An arginine on one of the target's helices stands out at this site, its long, charged side chain lying among leucines, an alanine and several polar neighbours. The target is a polymerase beta nucleotidyltransferase domain-containing protein from Desulfobacteraceae, possibly just one domain of it, and the binder is a nanobody. Every structure and outcome here is computed, with nothing measured in a laboratory.

Target sequence: MTEDKKMIENLKKIFHELQHYFIFVYLFGSLARKDHTESSDLDIAVYVEENIKQDYFDIKSELYLQLSRALKINRIDIVVMNQCQNLMLLNNIITHGQLIYEKDQSARIEYEQKISHNAIDFKHQRKRVMGV

Starting nanobody: QVQLVESGGGLVQSGDSLRLSCTASGRTISSFIMGWYRQAPGKRRELVADIPIVDNTNYADSVKGRFTISRDNTKDTVYLQMNSLKPEDTAVYYCNALRLLPSGEYWGKGTQVTVSS

Predicted structure:
Amino acid sequence: MTEDKKMIENLKKIFHELQHYFIFVYLFGSLARKDHTESSDLDIAVYVEENIKQDYFDIKSELYLQLSRALKINRIDIVVMNQCQNLMLLNNIITHGQLIYEKDQSARIEYEQKISHNAIDFKHQRKRVMGV
Amino acid sequence: QVQLVESGGGLVQSGDSLRLSCTASGRTISSFIMGWYRQAPGKRRELVADIPIVDNTNYADSVKGRFTISRDNTKDTVYLQMNSLKPEDTAVYYCNALRLLPSGEYWGKGTQVTVSS
């Protein structure tokens, strides 16, 4: 079993134990593309349950610690998709990322359609202003 | 709301083996980082080993190669196999259950391990 495959299996197990907090989770960046090196970051995007009373900063910080302890990795980037305003990043995540956890498929598909639509609109607006 | 009970401590001679057990009640341990800590007289409590919800175990340098932590989630039990015991391993050994999301931490009352020359 490859190190990348074992990492993904471990992530799935971790997020299964955390299912109360998250609706869906993507792996993105170099690990999702399977060109991971020993110095590669772990890049995780999460969509948090809407009714969780803990704020997103605390959830992100505690998730970081949980992943770092569980996986022995110190360079972990976590995107909380609920509050992220970088449309190009979000579009890249939903298009090229690997879905590793999903509790509610309808919610995920609705979110992906929203991001895809907004990303198309943003590209058109940028082209009008910048000519690219 | 999690209660941890250690067992398996005792008096042994240098070079002997012991196996510690820690059984949880109140909640399953599957979402916890389980660990063993020890405190020798006059010293601070120190981490001996821990095992996260995935099996990426961690050990103090002083016990690597001699001690093995393992868990059985079906029995809500974590184990510490201690081989090649030395007098410097003499301490009270404490079971710890740590969950980081949502945060929660629980300690056992400890079990004495005494290693004579």
């Amino acid at each position: 079993m490859t190190e990348d495959k074992k990492m993904i299996e471990n992530l799935k197990k971790i997020f299964h134990e955390l299912q109360h907090y998250f609706i869906f989770v993507y792996l993105f960046g170099s690990l999702a593309r399977k060109d991971h090196t020993e110095s590669s970051d772990l890049d995780i995007a999460v969509y948090v349950e809407e009714n969780i009373k803990q704020d997103y900063f605390d959830i992100k910080s505690e998730l970081y610690l949980q992943l770092s302890r569980a996986l022995k990795i110190n360079r972990i980037d976590i995107v909380v998709m609920n509050q992220c305003q970088n449309l190009m990043l979000l579009n890249n995540i939903i298009t090229h990322g690997q879905l590793i956890y999903e509790k509610d498929q309808s919610a995920r598909i609705e979110y992906e359609q929203k991001i895809s639509h907004n990303a198309i609109d943003f590209k058109h607006q940028r082209k009008r202003v910048m000519g690219v | 709301q999690v209660q941890l009970v250690e067992s398996g401590g005792g008096l042994v001679q240098s070079g002997d083996s012991l196996r510690l057990s820690c059984t949880a009640s109140g909640r399953t341990i599957s979402s916890f980082i389980m660990g063993w800590y020890r405190q020798a007289p006059g010293k601070r409590r120190e981490l001996v080993a821990d095992i996260p919800i995935v099996d990426n175990t961690n050990y103090a340098d002083s016990v690597k190669g001699r001690f093995t932590i393992s868990r059985d989630n079906t029995k809500d039990t974590v184990y510490l196999q201690m081989n090649s015991l030395k007098p410097e391993d003499t301490a009270v050994y404490y079971c710890n259950a740590l969950r980081l999301l949502p945060s929660g931490e629980y300690w056992g009352k400890g079990t004495q391990v005494t290693v004579s020359s």

Numbering runs sequentially along each chain and follows no antibody scheme. Substitutions are always in the nanobody, and each candidate is compared with the parent, the best design up to that point.

## Candidate 1: Pro52Asn

Is the Pro52Asn variant predicted to outperform the parent at binding?

Result: No, it is predicted to underperform. Pro52 in CDR2 rests against target Ala70, and with asparagine the complex cannot be modelled confidently. A flexible, polar residue may be a poor substitute for a ring that both stiffens the loop and covers a methyl group.

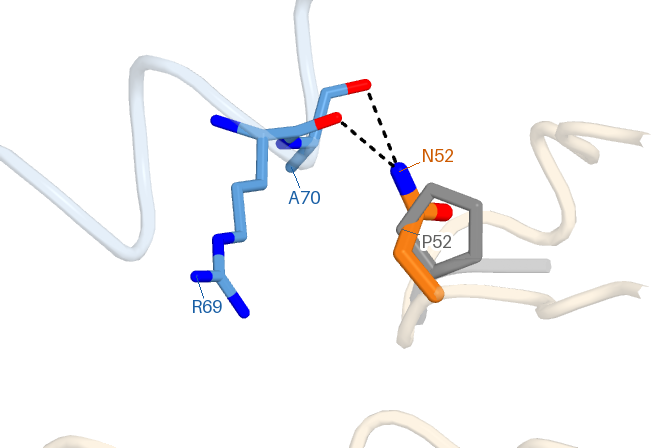
Pro52Asn beside Arg69 and Ala70, with the old side chain gray, the new one orange and target residues blue. The close-ups each come from a single predicted structure, whose polar contacts are dashed; the text follows the consensus of the predictions, so the two can differ.

## Candidate 2: Ser103Met

Could you say whether Ser103Met is a favourable change for predicted binding?

Result: Yes, favourable in the model. Ser103 in CDR3 only grazes target Glu62, whereas the longer methionine lies against it. Binder Leu100 also gains contact with target Arg69, and Leu101 with target Leu63, suggesting a better-seated loop. This candidate becomes the parent.

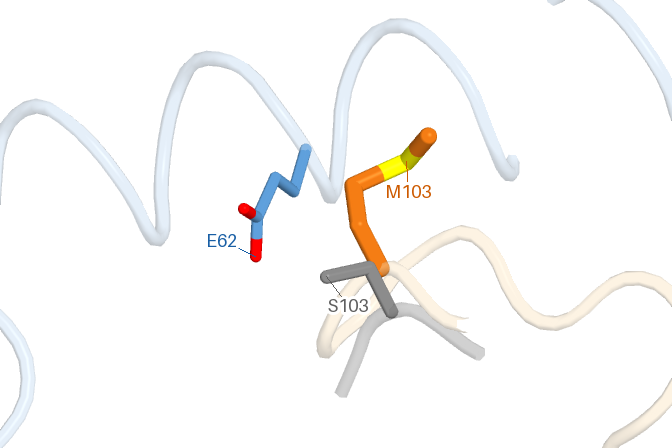
Ser103Met near target Glu62.

## Candidate 3: Leu98Phe

True or false: the Leu98Phe variant is expected to outperform the parent.

Result: False, it is expected to underperform by far. Leu98 in CDR3 scarcely reaches target Arg69, and phenylalanine leaves the binder's placement uncertain. So faint a contact does not explain the loss, though the ring may fit poorly in this version of the loop.

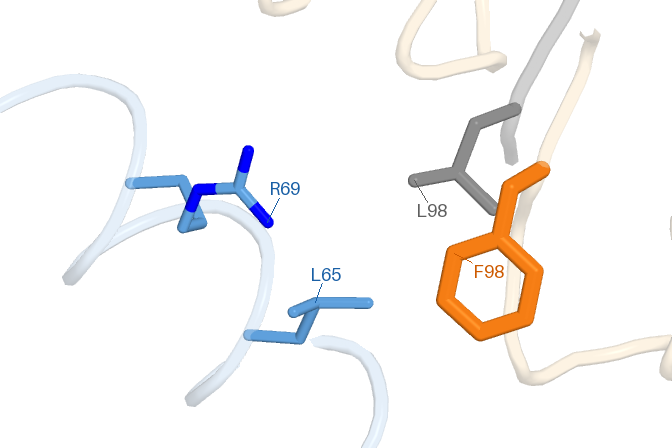
Leu98Phe with target Leu65 and Arg69.

## Candidate 4: Ile33Asn + Ile53Leu + Leu100Asn

Could Ile33Asn + Ile53Leu + Leu100Asn cost the binder some of its predicted grip?

Result: Yes, the modelled grip loosens greatly. In the parent, Ile33 (CDR1) meets target Arg69, Ile53 (CDR2) meets Glu17, and Leu100 (CDR3) covers Leu65, Gln66 and Arg69. No reliable arrangement emerges for the variant. Making two hydrophobic contacts polar is a plausible cause, but no single substitution can be blamed.

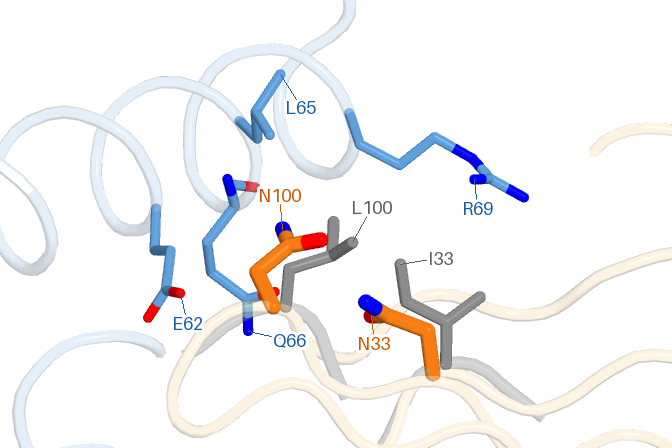
Leu100Asn and Ile33Asn overlaid on the parent's pose, with target Glu62, Leu65, Gln66 and Arg69.

## Candidate 5: Val54Leu

Claim: the Val54Leu variant is a better predicted binder than the parent. Agree or disagree?

Result: Disagree; it is predicted to bind far worse. Val54 in CDR2 nestles among target Asn10, Ile14 and Ala70, where two helices meet. Leucine is also hydrophobic, yet gives no dependable model, perhaps because it reaches too far for this recess.

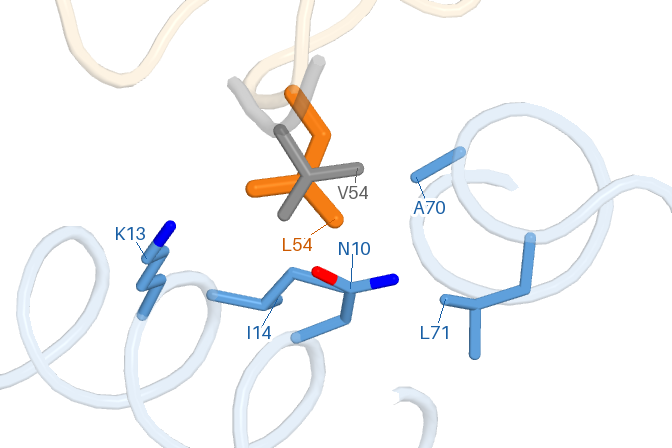
Val54Leu among target Asn10, Lys13, Ile14, Ala70 and Leu71.

## Candidate 6: Ile53Phe

Is the Ile53Phe variant likely to gain or lose predicted affinity?

Result: It is likely to lose a great deal, by the computation. Ile53 in CDR2 leans on target Glu17, and with phenylalanine the docking becomes uncertain. A broad, rigid ring probably cannot follow the helix surface as the compact isoleucine does.

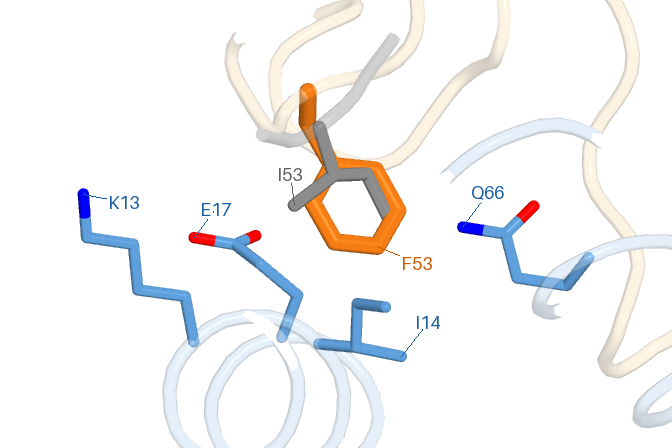
Ile53Phe with target Lys13, Ile14, Glu17 and Gln66.

## Candidate 7: Asn56Thr

Does the Asn56Thr variant outperform the parent in modelled binding?

Result: No, it underperforms in the model. Asn56 in CDR2 hydrogen-bonds to the backbone of target Ala70 and lies against Lys72. The threonine variant has no well-defined placement. Its hydroxyl can form hydrogen bonds, but may fall short of where the amide reaches.

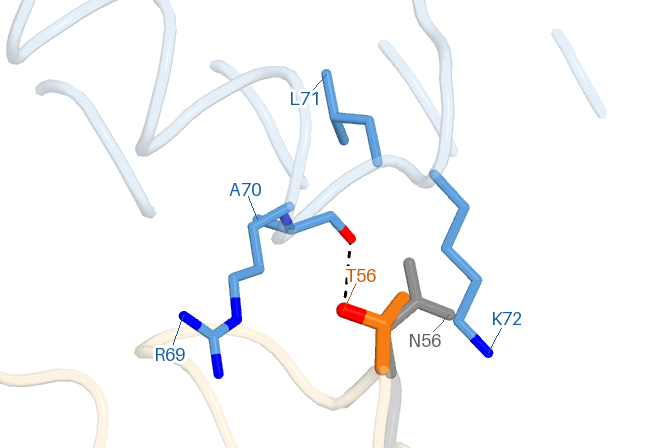
Asn56Thr beside target Arg69, Ala70, Leu71 and Lys72.

## Candidate 8: Asn58Ser

Would you call Asn58Ser favourable for predicted binding?

Result: Neutral; it is predicted neither to help nor to harm. Asn58 in CDR2 hydrogen-bonds to target Lys72, and serine does the same. Either small polar residue seems adequate, and the parent keeps its asparagine.

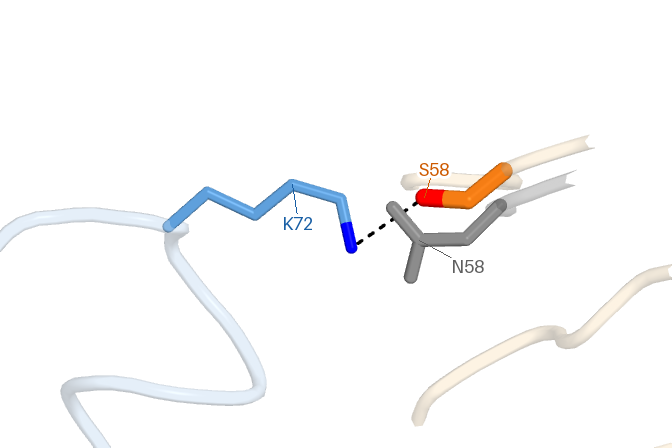
Asn58Ser near target Lys72.

## Candidate 9: Asp50Val

True or false: the Asp50Val variant would outperform the parent in predicted binding.

Result: False, it is predicted to fall far behind. Asp50 in CDR2 forms a salt bridge with target Arg69. Valine offers neither a charge nor a hydrogen-bonding side chain, which may be why no convincing complex is found.

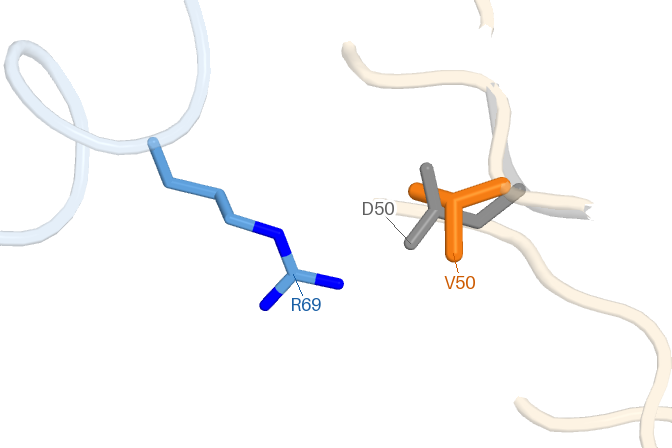
Asp50Val overlaid on the parent's pose, with target Arg69.

## Candidate 10: Asp50Met

Could Asp50Met weaken the binder's modelled grip?

Result: Yes, the predicted grip loosens sharply. Methionine is longer and more pliable than valine, but it too cannot form the salt bridge to target Arg69, and the binding mode is again unresolved. Both results suggest that this parent relies on the acidic group.

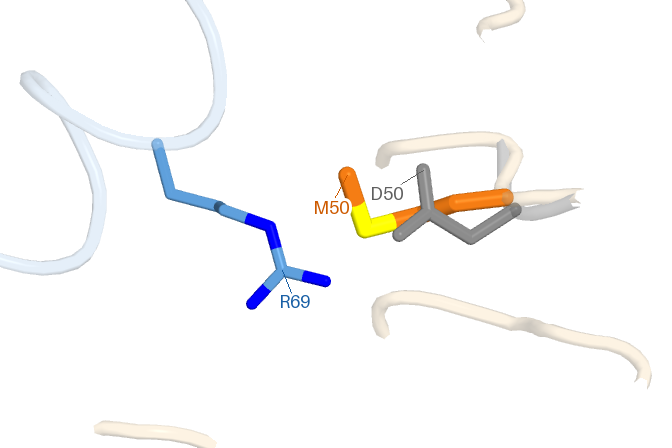
Asp50Met overlaid on the parent's pose, with target Arg69.

## Candidate 11: Leu101Tyr

Claim: the Leu101Tyr variant is expected to bind better than the parent. Agree or disagree?

Result: Disagree; it is expected to bind much worse. Leu101 in CDR3 occupies a largely hydrophobic pocket formed by target Tyr21, Phe22, Ile59, Glu62 and Leu63. With tyrosine, the model loses confidence in the complex, possibly because the ring overfills the pocket.

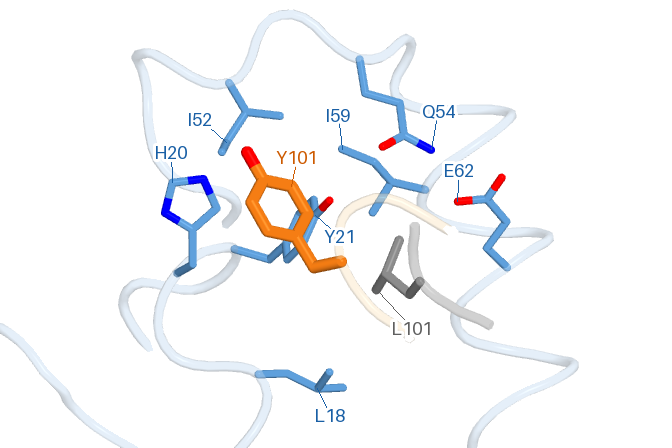
Leu101Tyr overlaid on the parent's pose, with target Leu18, His20, Tyr21, Ile52, Gln54, Ile59 and Glu62.

## Candidate 12: Leu98Trp

Should the Leu98Trp variant gain or lose computed affinity?

Result: It is predicted to lose heavily. Tryptophan replaces a leucine that only brushes target Arg69, and no trustworthy placement results. Both aromatics fare badly here in this parent, hinting at a problem of local fit that the contacts do not reveal.

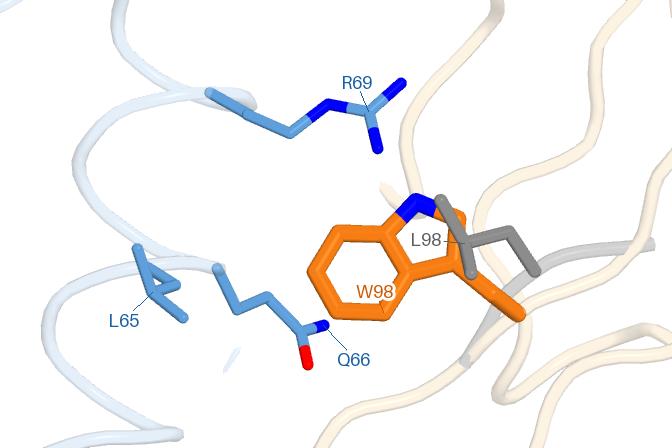
Leu98Trp with target Leu65, Gln66 and Arg69.

## Candidate 13: Val54Gln

Is the Val54Gln variant expected to outperform the parent?

Result: No, it is expected to do far worse. Glutamine brings a long, polar side chain to valine's seat among target Asn10, Ile14 and Ala70, and the fit becomes uncertain. Since leucine also fares badly, excess length is the likelier shared problem.

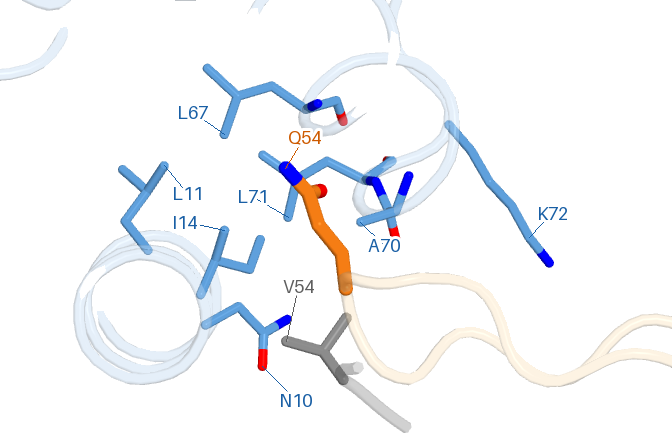
Val54Gln overlaid on the parent's pose, with target Asn10, Leu11, Ile14, Leu67, Ala70, Leu71 and Lys72.

## Candidate 14: Ser31Pro + Leu98Phe + Met103Lys

Would you judge Ser31Pro + Leu98Phe + Met103Lys favourable for predicted binding?

Result: Yes, the model finds it favourable. Pro31 in CDR1 skims target Glu17 and Gln66, as serine does. In CDR3, Phe98 trades leucine's faint contact with Arg69 for packing against target Leu65, while Lys103 gives up methionine's contact with Glu62 and finds no lasting partner.

Elsewhere, binder Ile33 gains target Leu65 and Gln66, and Pro52 gains Arg69. Binder Val54 loses target Ile14, Leu100 loses Gln66, and Asn58 loses its hydrogen bond to Lys72.

Leu98Phe alone is strongly unfavourable in the model, so its effect appears to depend on one or both companions, perhaps through a reseating of the loops. No substitution can take sole credit, and all three enter the new parent.

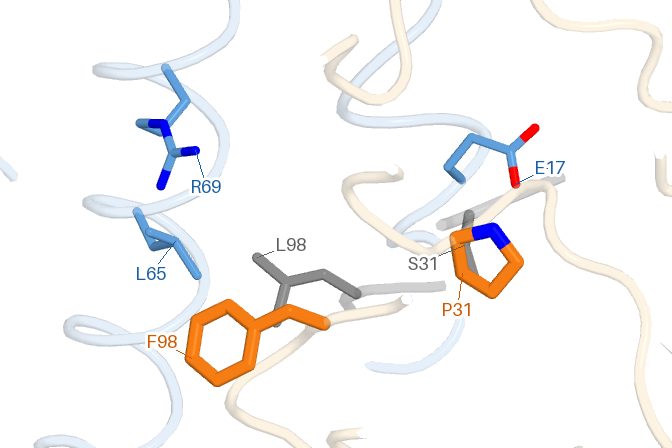
Ser31Pro and Leu98Phe with target Glu17, Leu65 and Arg69.

## Candidate 15: Leu101Phe

True or false: the Leu101Phe variant is predicted to outperform the parent.

Result: False, it is predicted to underperform badly. Leu101 now sits against target Tyr21, Gln54, Asp58, Ile59 and Glu62, with backbone hydrogen bonds to Tyr21 and Glu62. Phenylalanine yields no credible complex. It lacks tyrosine's hydroxyl, so the ring itself is the probable obstacle for both.

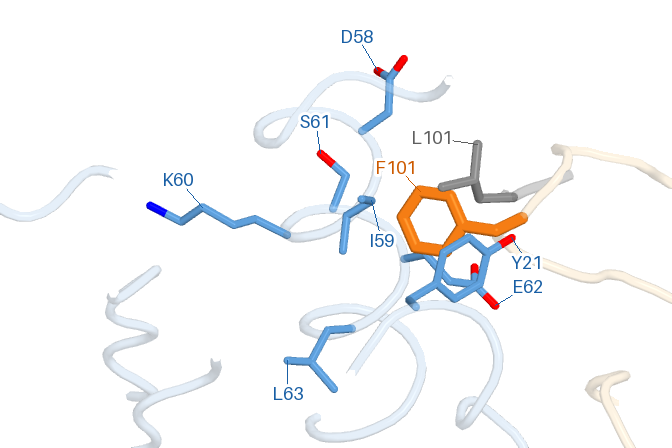
Leu101Phe overlaid on the parent's pose, with target Tyr21, Asp58, Ile59, Lys60, Ser61, Glu62 and Leu63.

## Candidate 16: Thr57Ala

Could Thr57Ala cost the binder some of its predicted grip?

Result: No, the modelled grip tightens. Position 57 in CDR2 hydrogen-bonds to target Lys72 through its backbone, and alanine keeps that bond. Binder Val54 regains target Ile14, while Asn56 loses packing against Ala70. The smaller side chain may let the loop settle differently. Ala57 is carried forward.

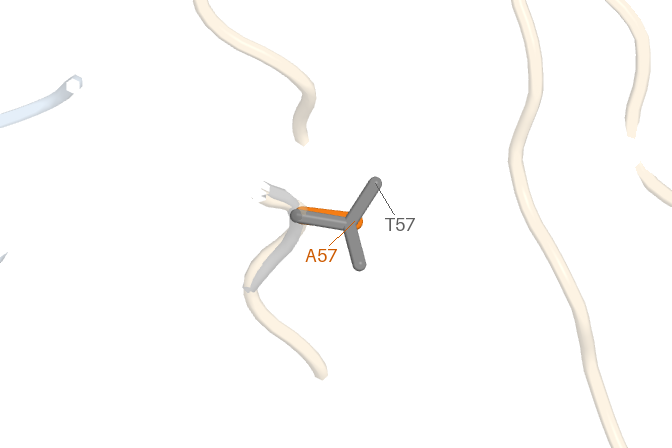
Thr57Ala, with no target residue close enough to be drawn.

## Candidate 17: Ala57Leu

Claim: the Ala57Leu variant is a better binder in the model. Agree or disagree?

Result: Disagree; it is modelled as far worse. Ala57 holds target Lys72 only through its backbone, yet leucine leaves the complex ill-defined. The contacts offer no direct explanation, though extra bulk could disturb CDR2 itself.

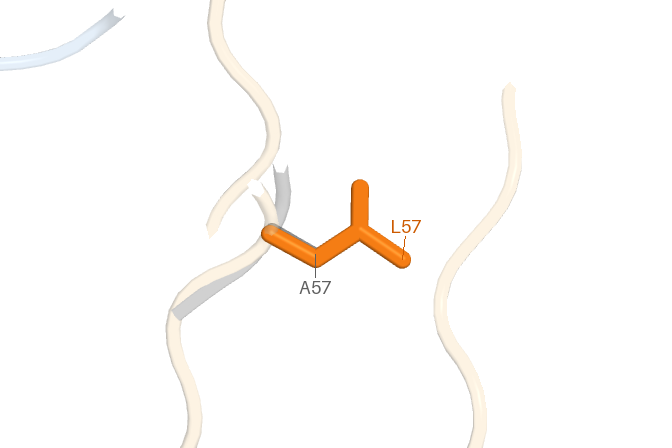
Ala57Leu, with no target residue near enough to show.

## Candidate 18: Ala57Pro

Is the Ala57Pro variant likely to gain or lose modelled affinity?

Result: It is likely to gain, by the prediction. The backbone hydrogen bond to target Lys72 persists, presumably through the carbonyl, since proline has no amide hydrogen. With contacts unchanged, the benefit may come from a compact ring that steadies the loop. Pro57 is kept.

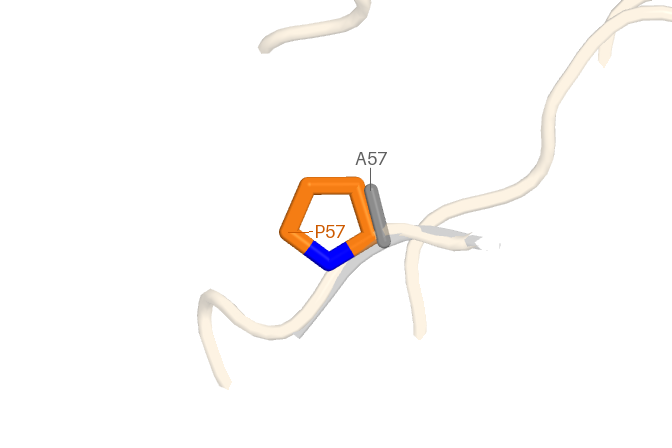
Ala57Pro, with no target residue within drawing range.

## The overall best

Candidate 18 is the best design, carrying Ser31Pro + Thr57Pro + Leu98Phe + Ser103Lys relative to the start. It is predicted to bind far better than the starting nanobody, and its interface is modelled with confidence.

Final nanobody: QVQLVESGGGLVQSGDSLRLSCTASGRTISPFIMGWYRQAPGKRRELVADIPIVDNPNYADSVKGRFTISRDNTKDTVYLQMNSLKPEDTAVYYCNAFRLLPKGEYWGKGTQVTVSS

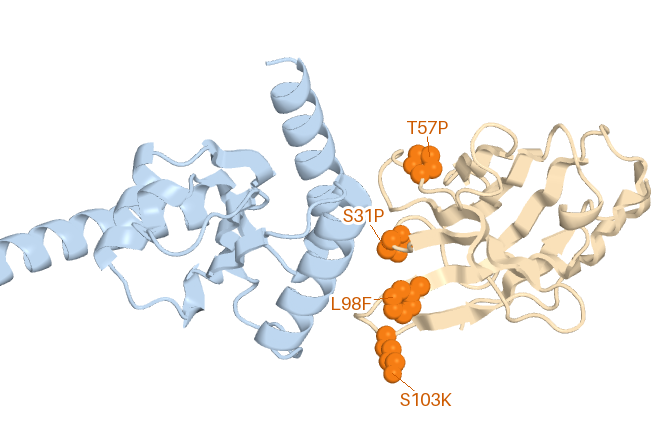
The whole final complex, with the target pale blue, the binder pale orange and side chains that differ from the start as orange spheres.

## What this target wants

The predictions favor a hydrophobic cover over the target helix from Glu62 to Ala70, supplied by binder Ile33, Pro52, Phe98 and Leu100. Phenylalanine at 98 is supported only alongside Pro31 and Lys103. Elsewhere they favor closely fitting aliphatic side chains: Leu101 by target Tyr21 and Ile59, Val54 between Ile14 and Ala70, and Ile53 against Glu17.

The polar links run from binder Ser30 to target Glu17, from Asn56 to the Ala70 backbone, and from the backbones of Pro31, Pro57 and Leu101 to Gln66, Lys72 and the Tyr21 and Glu62 pair, respectively. Position 57 does best with a compact residue, especially proline, while 58 tolerates asparagine or serine. Asp50 is worth keeping, since both hydrophobic replacements fare badly, although its salt bridge to Arg69 is not among the final design's contacts.

The predictions disfavor aromatic rings at 53 and 101, longer side chains at 54, leucine at 57, asparagine at 52, threonine at 56, and an aromatic introduced on its own at 98.